# A nanobody against CbiX

One leucine stands out at this site on CbiX, a cobalamin biosynthesis protein from Nitrospirales: it lies on a β-strand with its backbone open to hydrogen bonding, beside a helix bearing charged side chains. The structures and binding effects described here are all predicted, not measured.

Target sequence: MKALVMIAHGSRREEANAEFIALVGQVKTAVGSKCDFVEHCFLEIASPSLAEAIEHMIENGATYISIFPYFLNSGNHVLRDLPEIADRLTRQYPDCTITLLPYFGTFKGIAELISRHIPGNT

Starting nanobody: QVQLVESGGGLVQAGDSLTLSCAASGRTDSIRTVGWFRQHPGKEREFVASIYWDVGQAYYADSVKGRFTISRDDVKNMVYLQMNSLKPEDTAVYYCAASENYVPYRKPELYDYWGQGTQVTVSS

Modelled complex:
């Protein structure tokens, strides 16, 4: 079974975490049958952690898990922390394929989306 | 079916630079990750660097950060490893590897295709 887990940094402000969780719900609808599970997690502060979410999905039968980093920039979280966590989980669950997708900031459509929200000269 | 061919290895002095090349051919449209691994005599293959083929997101082993740079030319289906400030401990056979998945970790068993390797020797 195929799973998607979206990961954000996590915030002490619960409303910010709820905004992310709502986005994950919209992504679940948009991906449709591409994934059997679509879940959220947080790197810090809020629950669940990445490890907790992945373990839950494996317990429910996931054999392919894609991690989507909901980050705009390639700081240490994207370049070091997430790969290290993914490496550890792959050693712990060798029968599950765990992939780390490109982070959100690499998506080609972002510049066009920003441009569409700039008022015209009329 | 993907074929990978490495080139650019050789004998150099400590402090020198080399550029390794990896030419990919065949069904390259399915490739998501290209990586470089190296193998010291009597040791297992170890991760050096990787790049996500279509977006250019790169990862490096701590031992090479700041000295090595991975890059790609998606028009020519080439991946390069620029190796600067070479040290004797960089002496190894260097392998190009490719995966059809976005592989975030440095394990060789997760790469589907491998080149035959190119020797890099760094003398002191």
């Amino acid at each position: 079974m195929k799973a998607l887990v979206m990961i954000a940094h996590g915030s002490r402000r619960e409303e910010a975490n709820a905004e992310f969780i709502a986005l994950v719900g919209q992504v679940k609808t948009a991906v449709g049958s591409k994934c059997d599970f679509v879940e959220h997690c947080f790197l810090e502060i809020a629950s669940p952690s990445l490890a907790e979410a992945i373990e839950h999905m494996i317990e429910n039968g996931a054999t392919y898990i894609s991690i989507f980093p909901y980050f705009l920039n390639s700081g240490n979280h994207v370049l070091r922390d997430l790969p290290e966590i993914a490496d550890r989980l792959t050693r712990q669950y060798p029968d599950c394929t765990i992939t780390l997708l490109p982070y959100f900031g690499t998506f080609k459509g972002i510049a066009e989306l920003i441009s569409r929200h700039i008022p015209g000269n009329t | 079916q993907v074929q990978l061919v490495e080139s650019g290895g050789g004998l150099v002095q400590a402090g020198d630079s080399l550029t390794l090349s990896c030419a990919a051919s065949g069904r390259t449209d399915s490739i998501r990750t290209v990586g470089w691994f190296r193998q010291h005599p009597g040791k297992e293959r170890e991760f050096v660097a990787s790049i996500y083929w279509d977006v250019g997101q790169a990862y490096y082993a701590d031992s090479v950060k700041g000295r090595f740079t991975i890059s790609r030319d998606d028009v020519k289906n080439m991946v390069y490893l620029q190796m600067n400030s070479l040290k004797p401990e960089d002496t190894a056979v260097y392998y190009c590897a490719a995966s059809e998945n976005y592989v975030p970790y440095r394990k060789p068993e997760l790469y589907d295709y491998w080149g035959q390797g190119t020797q890099v020797t760094v003398s002191s």

Numbering runs sequentially along each chain, without an antibody scheme. That leucine, target Leu100, hydrogen-bonds through its backbone to binder Tyr52 in CDR2 and Tyr102 in CDR3. Each design modifies the incumbent, the best sequence so far, and is compared with it.

## 1. Tyr102 to Asn and Tyr105 to Phe

This CDR3 variant of the binder loses predicted affinity. Tyr102 normally rests on target Leu101 and Pro102. Tyr105 lies against target Ala86, Asp87, Thr90 and Ile98, hydrogen-bonding to the Ile98 backbone. The variant gives up a ring and a hydroxyl and cannot be placed confidently, but neither substitution can be blamed alone.

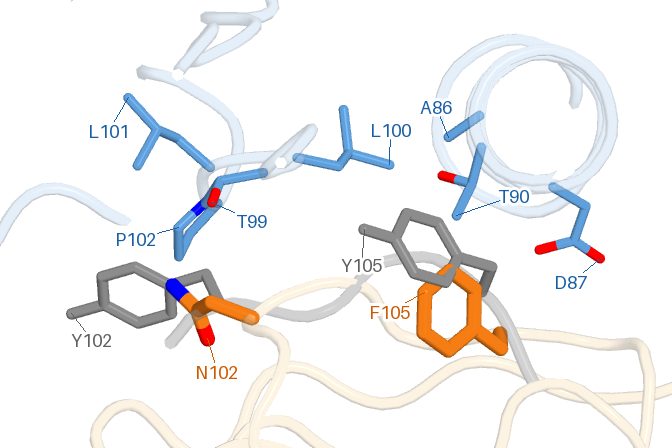
Binder Tyr102 to Asn and Tyr105 to Phe near target Asp87, Leu100 and Pro102, with old side chains gray, new ones orange and target residues blue. Here and below, any dashes link polar atoms that lie close in one sampled model; the discussion ignores those that don't recur across predictions.

## 2. Gln57 to Met and Tyr105 to Lys

Modelled affinity decreases with Gln57 to Met and Tyr105 to Lys. Binder Gln57, in CDR2, touches target Tyr103 and hydrogen-bonds to its backbone. Methionine lacks that polar amide, while lysine trades a ring for a flexible charge. No reliable pose emerges, and the effects cannot be separated.

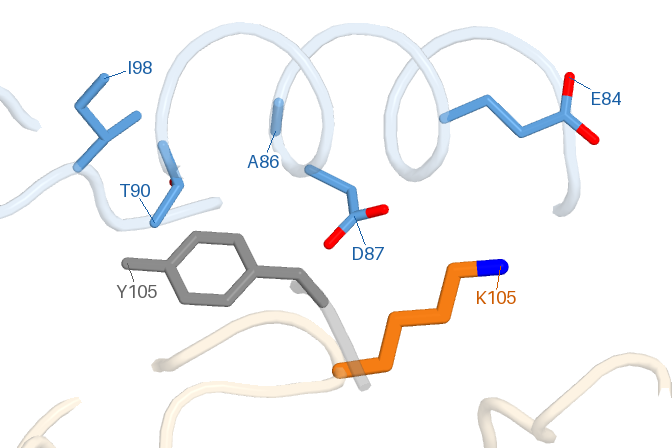
Binder Tyr105 to Lys near target Ala86, Asp87, Thr90 and Ile98.

## 3. Gln57 to Val

For Gln57 to Val, the prediction is essentially no change in binding. Valine loses the hydrogen bond but keeps contact with target Tyr103 and adds Thr106, so packing may offset the loss. The starting sequence remains the incumbent.

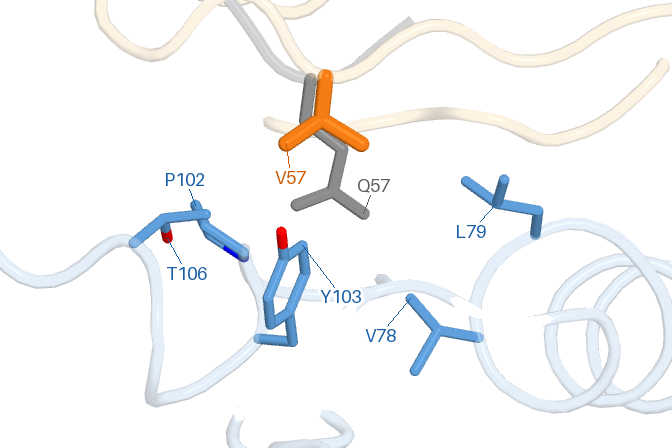
Binder Gln57 to Val beside target Tyr103 and Thr106.

## 4. Leu110 to Val

The Leu110 to Val variant roughly keeps its predicted affinity. This CDR3 leucine has no consistent target contact, and valine only grazes target Thr90. The substitution is not retained here.

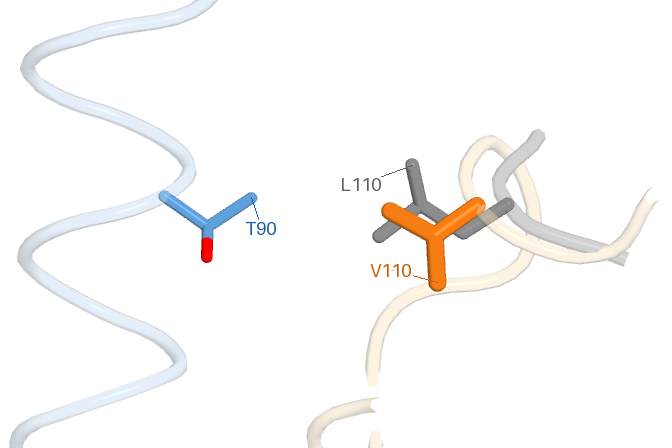
Binder Leu110 to Val near target Thr90.

## 5. Arg106 to Lys and Lys107 to Thr

Computed affinity increases with Arg106 to Lys and Lys107 to Thr in CDR3. Binder Lys107 sat against target Arg91, bringing two positive charges together. Threonine removes that pairing and hydrogen-bonds to target Asp87, which either side chain at binder position 106 merely brushes. The contacts point to threonine, though it is not tested alone. Both substitutions enter the incumbent.

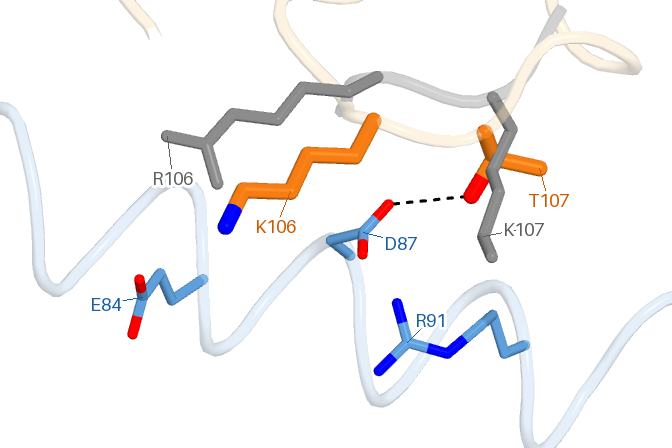
Binder Arg106 to Lys and Lys107 to Thr near target Asp87 and Arg91.

## 6. Leu110 to Tyr

The predicted effect of Leu110 to Tyr is a large drop in binding. In the new incumbent, binder Leu110 rests against target Thr90. With tyrosine the pose becomes uncertain, perhaps because the ring is too bulky there.

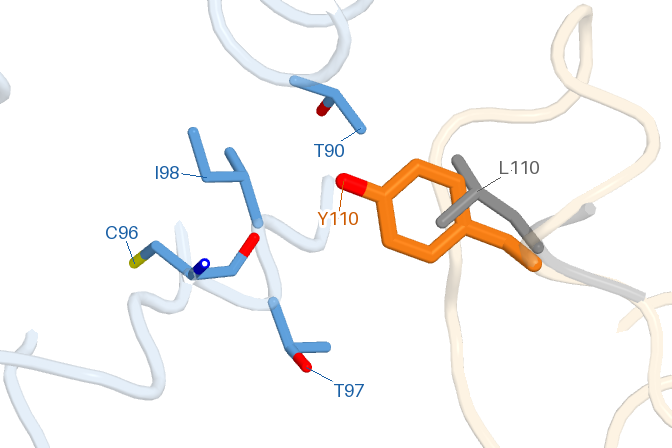
Binder Leu110 to Tyr, overlaid on the earlier pose, near target Thr90 and Ile98.

## 7. Tyr105 to Asp

The Tyr105 to Asp variant loses much of its modelled affinity. Binder Tyr105 now contacts target Ala86, Asp87 and Leu100 and hydrogen-bonds to the Ile98 and Leu100 backbones. Aspartate gives no dependable pose. It is probably too short to bridge helix and strand, and may also repel Asp87.

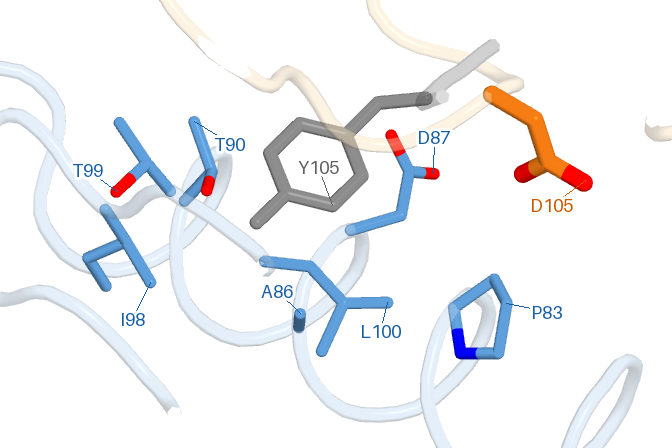
Binder Tyr105 to Asp, overlaid on the earlier pose, near target Asp87, Ile98 and Leu100.

## 8. Gln57 to Val

Predicted affinity increases with Gln57 to Val on this incumbent. Here the glutamine touches target Tyr103 without its original hydrogen bond. Valine therefore adds contact with target Thr106 with no bond to surrender, which may explain the difference from design 3. It is carried forward.

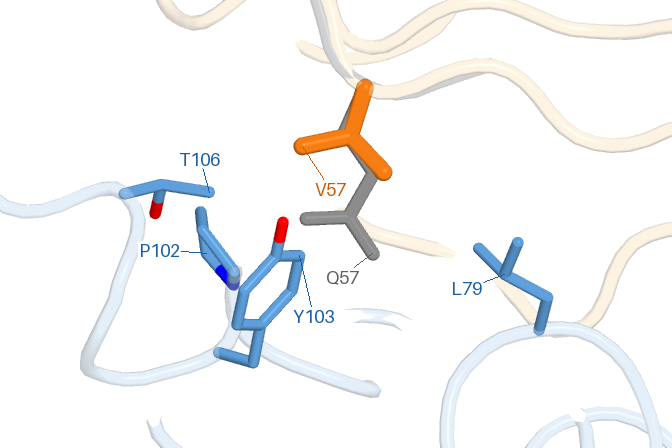
Binder Gln57 to Val next to target Tyr103 and Thr106.

## 9. Val57 to Ala

For Val57 to Ala, the computed change in binding is a steep decrease. The variant has no trustworthy pose. A lone methyl presumably cannot reach target Tyr103, which both glutamine and valine contact.

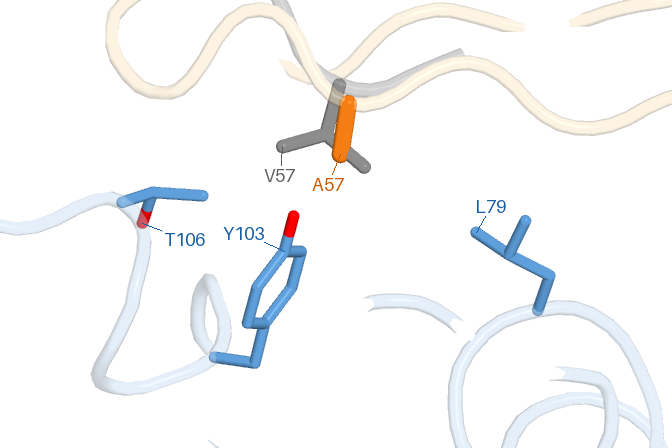
Binder Val57 to Ala, overlaid on the earlier pose, near target Tyr103 and Thr106.

## 10. Asp54 to Tyr

The Asp54 to Tyr variant suffers a large loss of predicted affinity. Binder Asp54 makes no stable target contact, yet replacing it leaves the pose unresolved. The contacts do not explain this, though the aspartate might help shape CDR2.

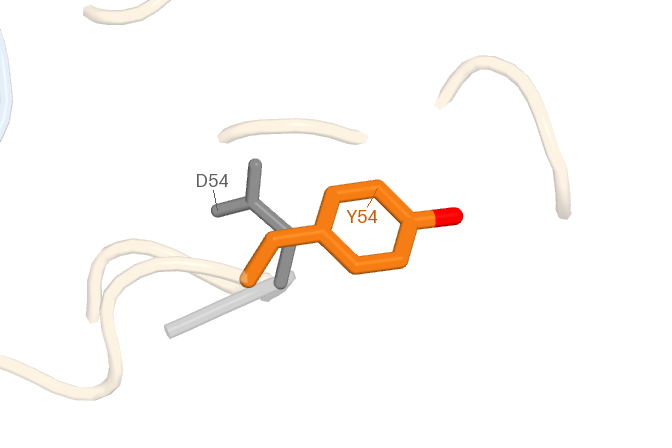
Binder Asp54 to Tyr, overlaid on the earlier pose, with no target residue close enough to draw.

## 11. Leu110 to Val

Modelled affinity rises sharply with Leu110 to Val. Valine only skims target Thr90, where leucine packed, and binder Val57 loses contact with target Thr106. However, binder Thr107 now lies against target Arg91 and hydrogen-bonds to it. The smaller side chain may let CDR3 settle into an arrangement unavailable in design 4, which still had Lys107. This becomes the incumbent.

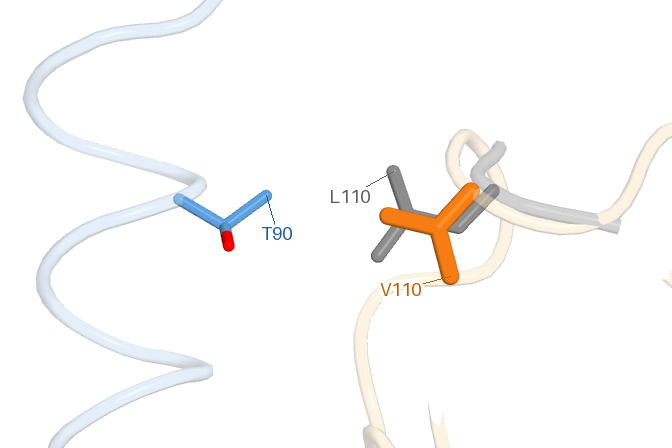
Binder Leu110 to Val beside target Thr90.

## 12. Tyr105 to Asn

The prediction for Tyr105 to Asn is much weaker binding. Tyrosine touches target Ala86, Asp87, Thr90 and Leu100 and hydrogen-bonds to the strand backbone; asparagine keeps only the Asp87 contact. Binder Thr107 also loses its hold on target Arg91, suggesting that the tyrosine positions the neighboring loop.

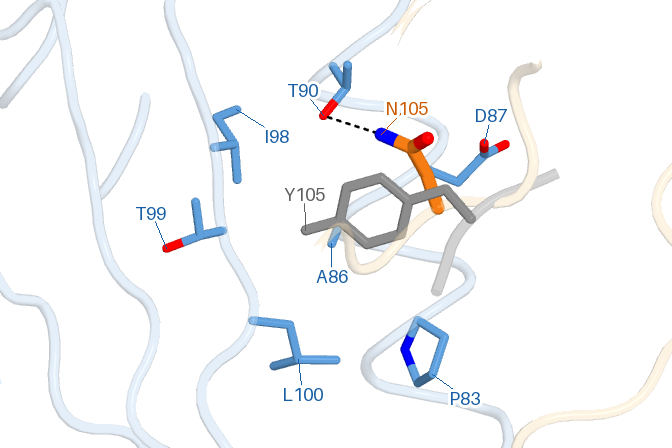
Binder Tyr105 to Asn near target Asp87, Ile98 and Leu100.

## 13. Tyr105 to Met

The Tyr105 to Met variant falls far below the incumbent in computed affinity. Methionine makes only glancing contact with target Pro83 and Asp87, and no strand hydrogen bonds. Binder Lys106 gains packing against Asp87, but Thr107 again parts from target Arg91. A flexible hydrophobic chain seems a poor stand-in for the ring and hydroxyl.

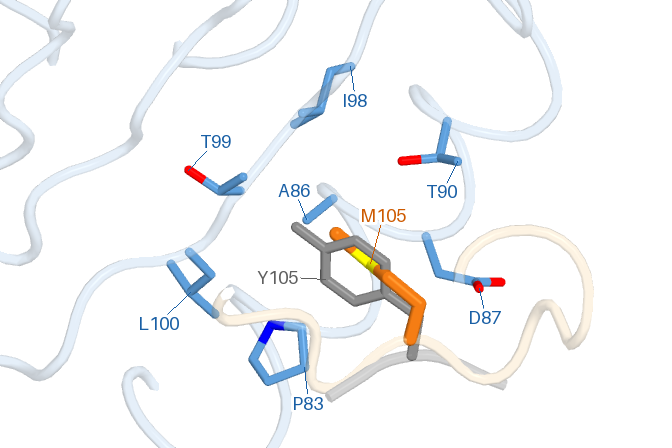
Binder Tyr105 to Met near target Pro83, Asp87 and Leu100.

## 14. Asn101 to Tyr

Predicted affinity decreases greatly with Asn101 to Tyr. In CDR3, binder Asn101 hydrogen-bonds to target Tyr64 and sits against Thr99. The variant cannot be positioned with confidence; its ring may be too large for a spot that suits a short amide.

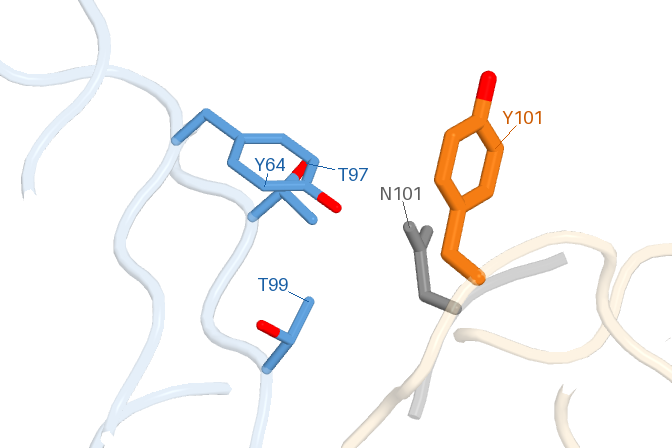
Binder Asn101 to Tyr, overlaid on the earlier pose, near target Tyr64 and Thr99.

## 15. Tyr105 to Leu and Thr107 to Tyr

For Tyr105 to Leu with Thr107 to Tyr, the modelled result is a large fall in binding. Binder Leu105 scarcely reaches target Pro83 and Asp87 and loses the strand hydrogen bonds. Binder Tyr107 leans on target Thr90 and Arg91 but lacks threonine's hydrogen bonds to Asp87 and Arg91. Either substitution could contribute.

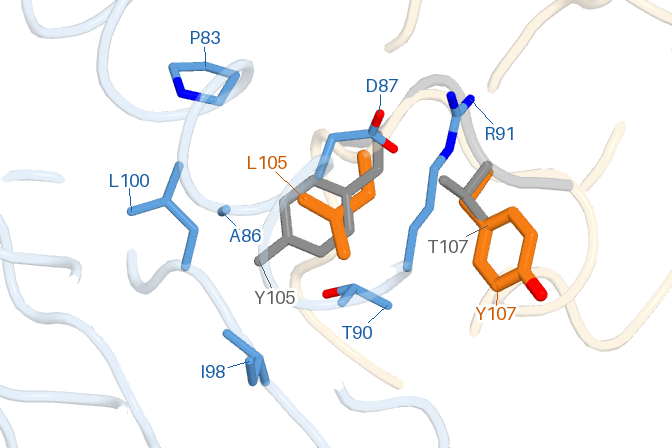
Binder Tyr105 to Leu and Thr107 to Tyr near target Asp87, Thr90 and Arg91.

## What the target favors

The best sequence is design 11, carrying Gln57 to Val, Arg106 to Lys, Lys107 to Thr and Leu110 to Val. It has a confidently modelled interface and is predicted to bind far better than the start.

Final nanobody: QVQLVESGGGLVQAGDSLTLSCAASGRTDSIRTVGWFRQHPGKEREFVASIYWDVGVAYYADSVKGRFTISRDDVKNMVYLQMNSLKPEDTAVYYCAASENYVPYKTPEVYDYWGQGTQVTVSS

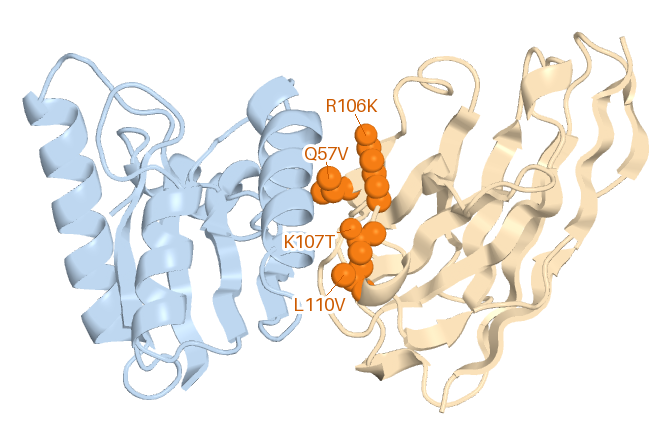
The final complex, with target pale blue, binder pale orange and substituted side chains as orange spheres.

The predictions favor a binder that hydrogen-bonds to the target's exposed strand while covering the adjacent helix. Binder Tyr105 does both, and every design replacing it fares worse. Binder Tyr52 and Tyr102 also engage the target Leu100 backbone and cover Pro102, though neither is tested alone.

Around this core, the models prefer compact side chains on the binder: threonine at 107 to hydrogen-bond with target Asp87 and Arg91, asparagine at 101 facing target Tyr64, and valine at 57 and 110. Both valines help only after other substitutions are in place, so a neutral result can deserve a retest. The predictions argue against alanine at 57, tyrosine at 54, 101 or 110 and, less directly, a positive charge facing target Arg91.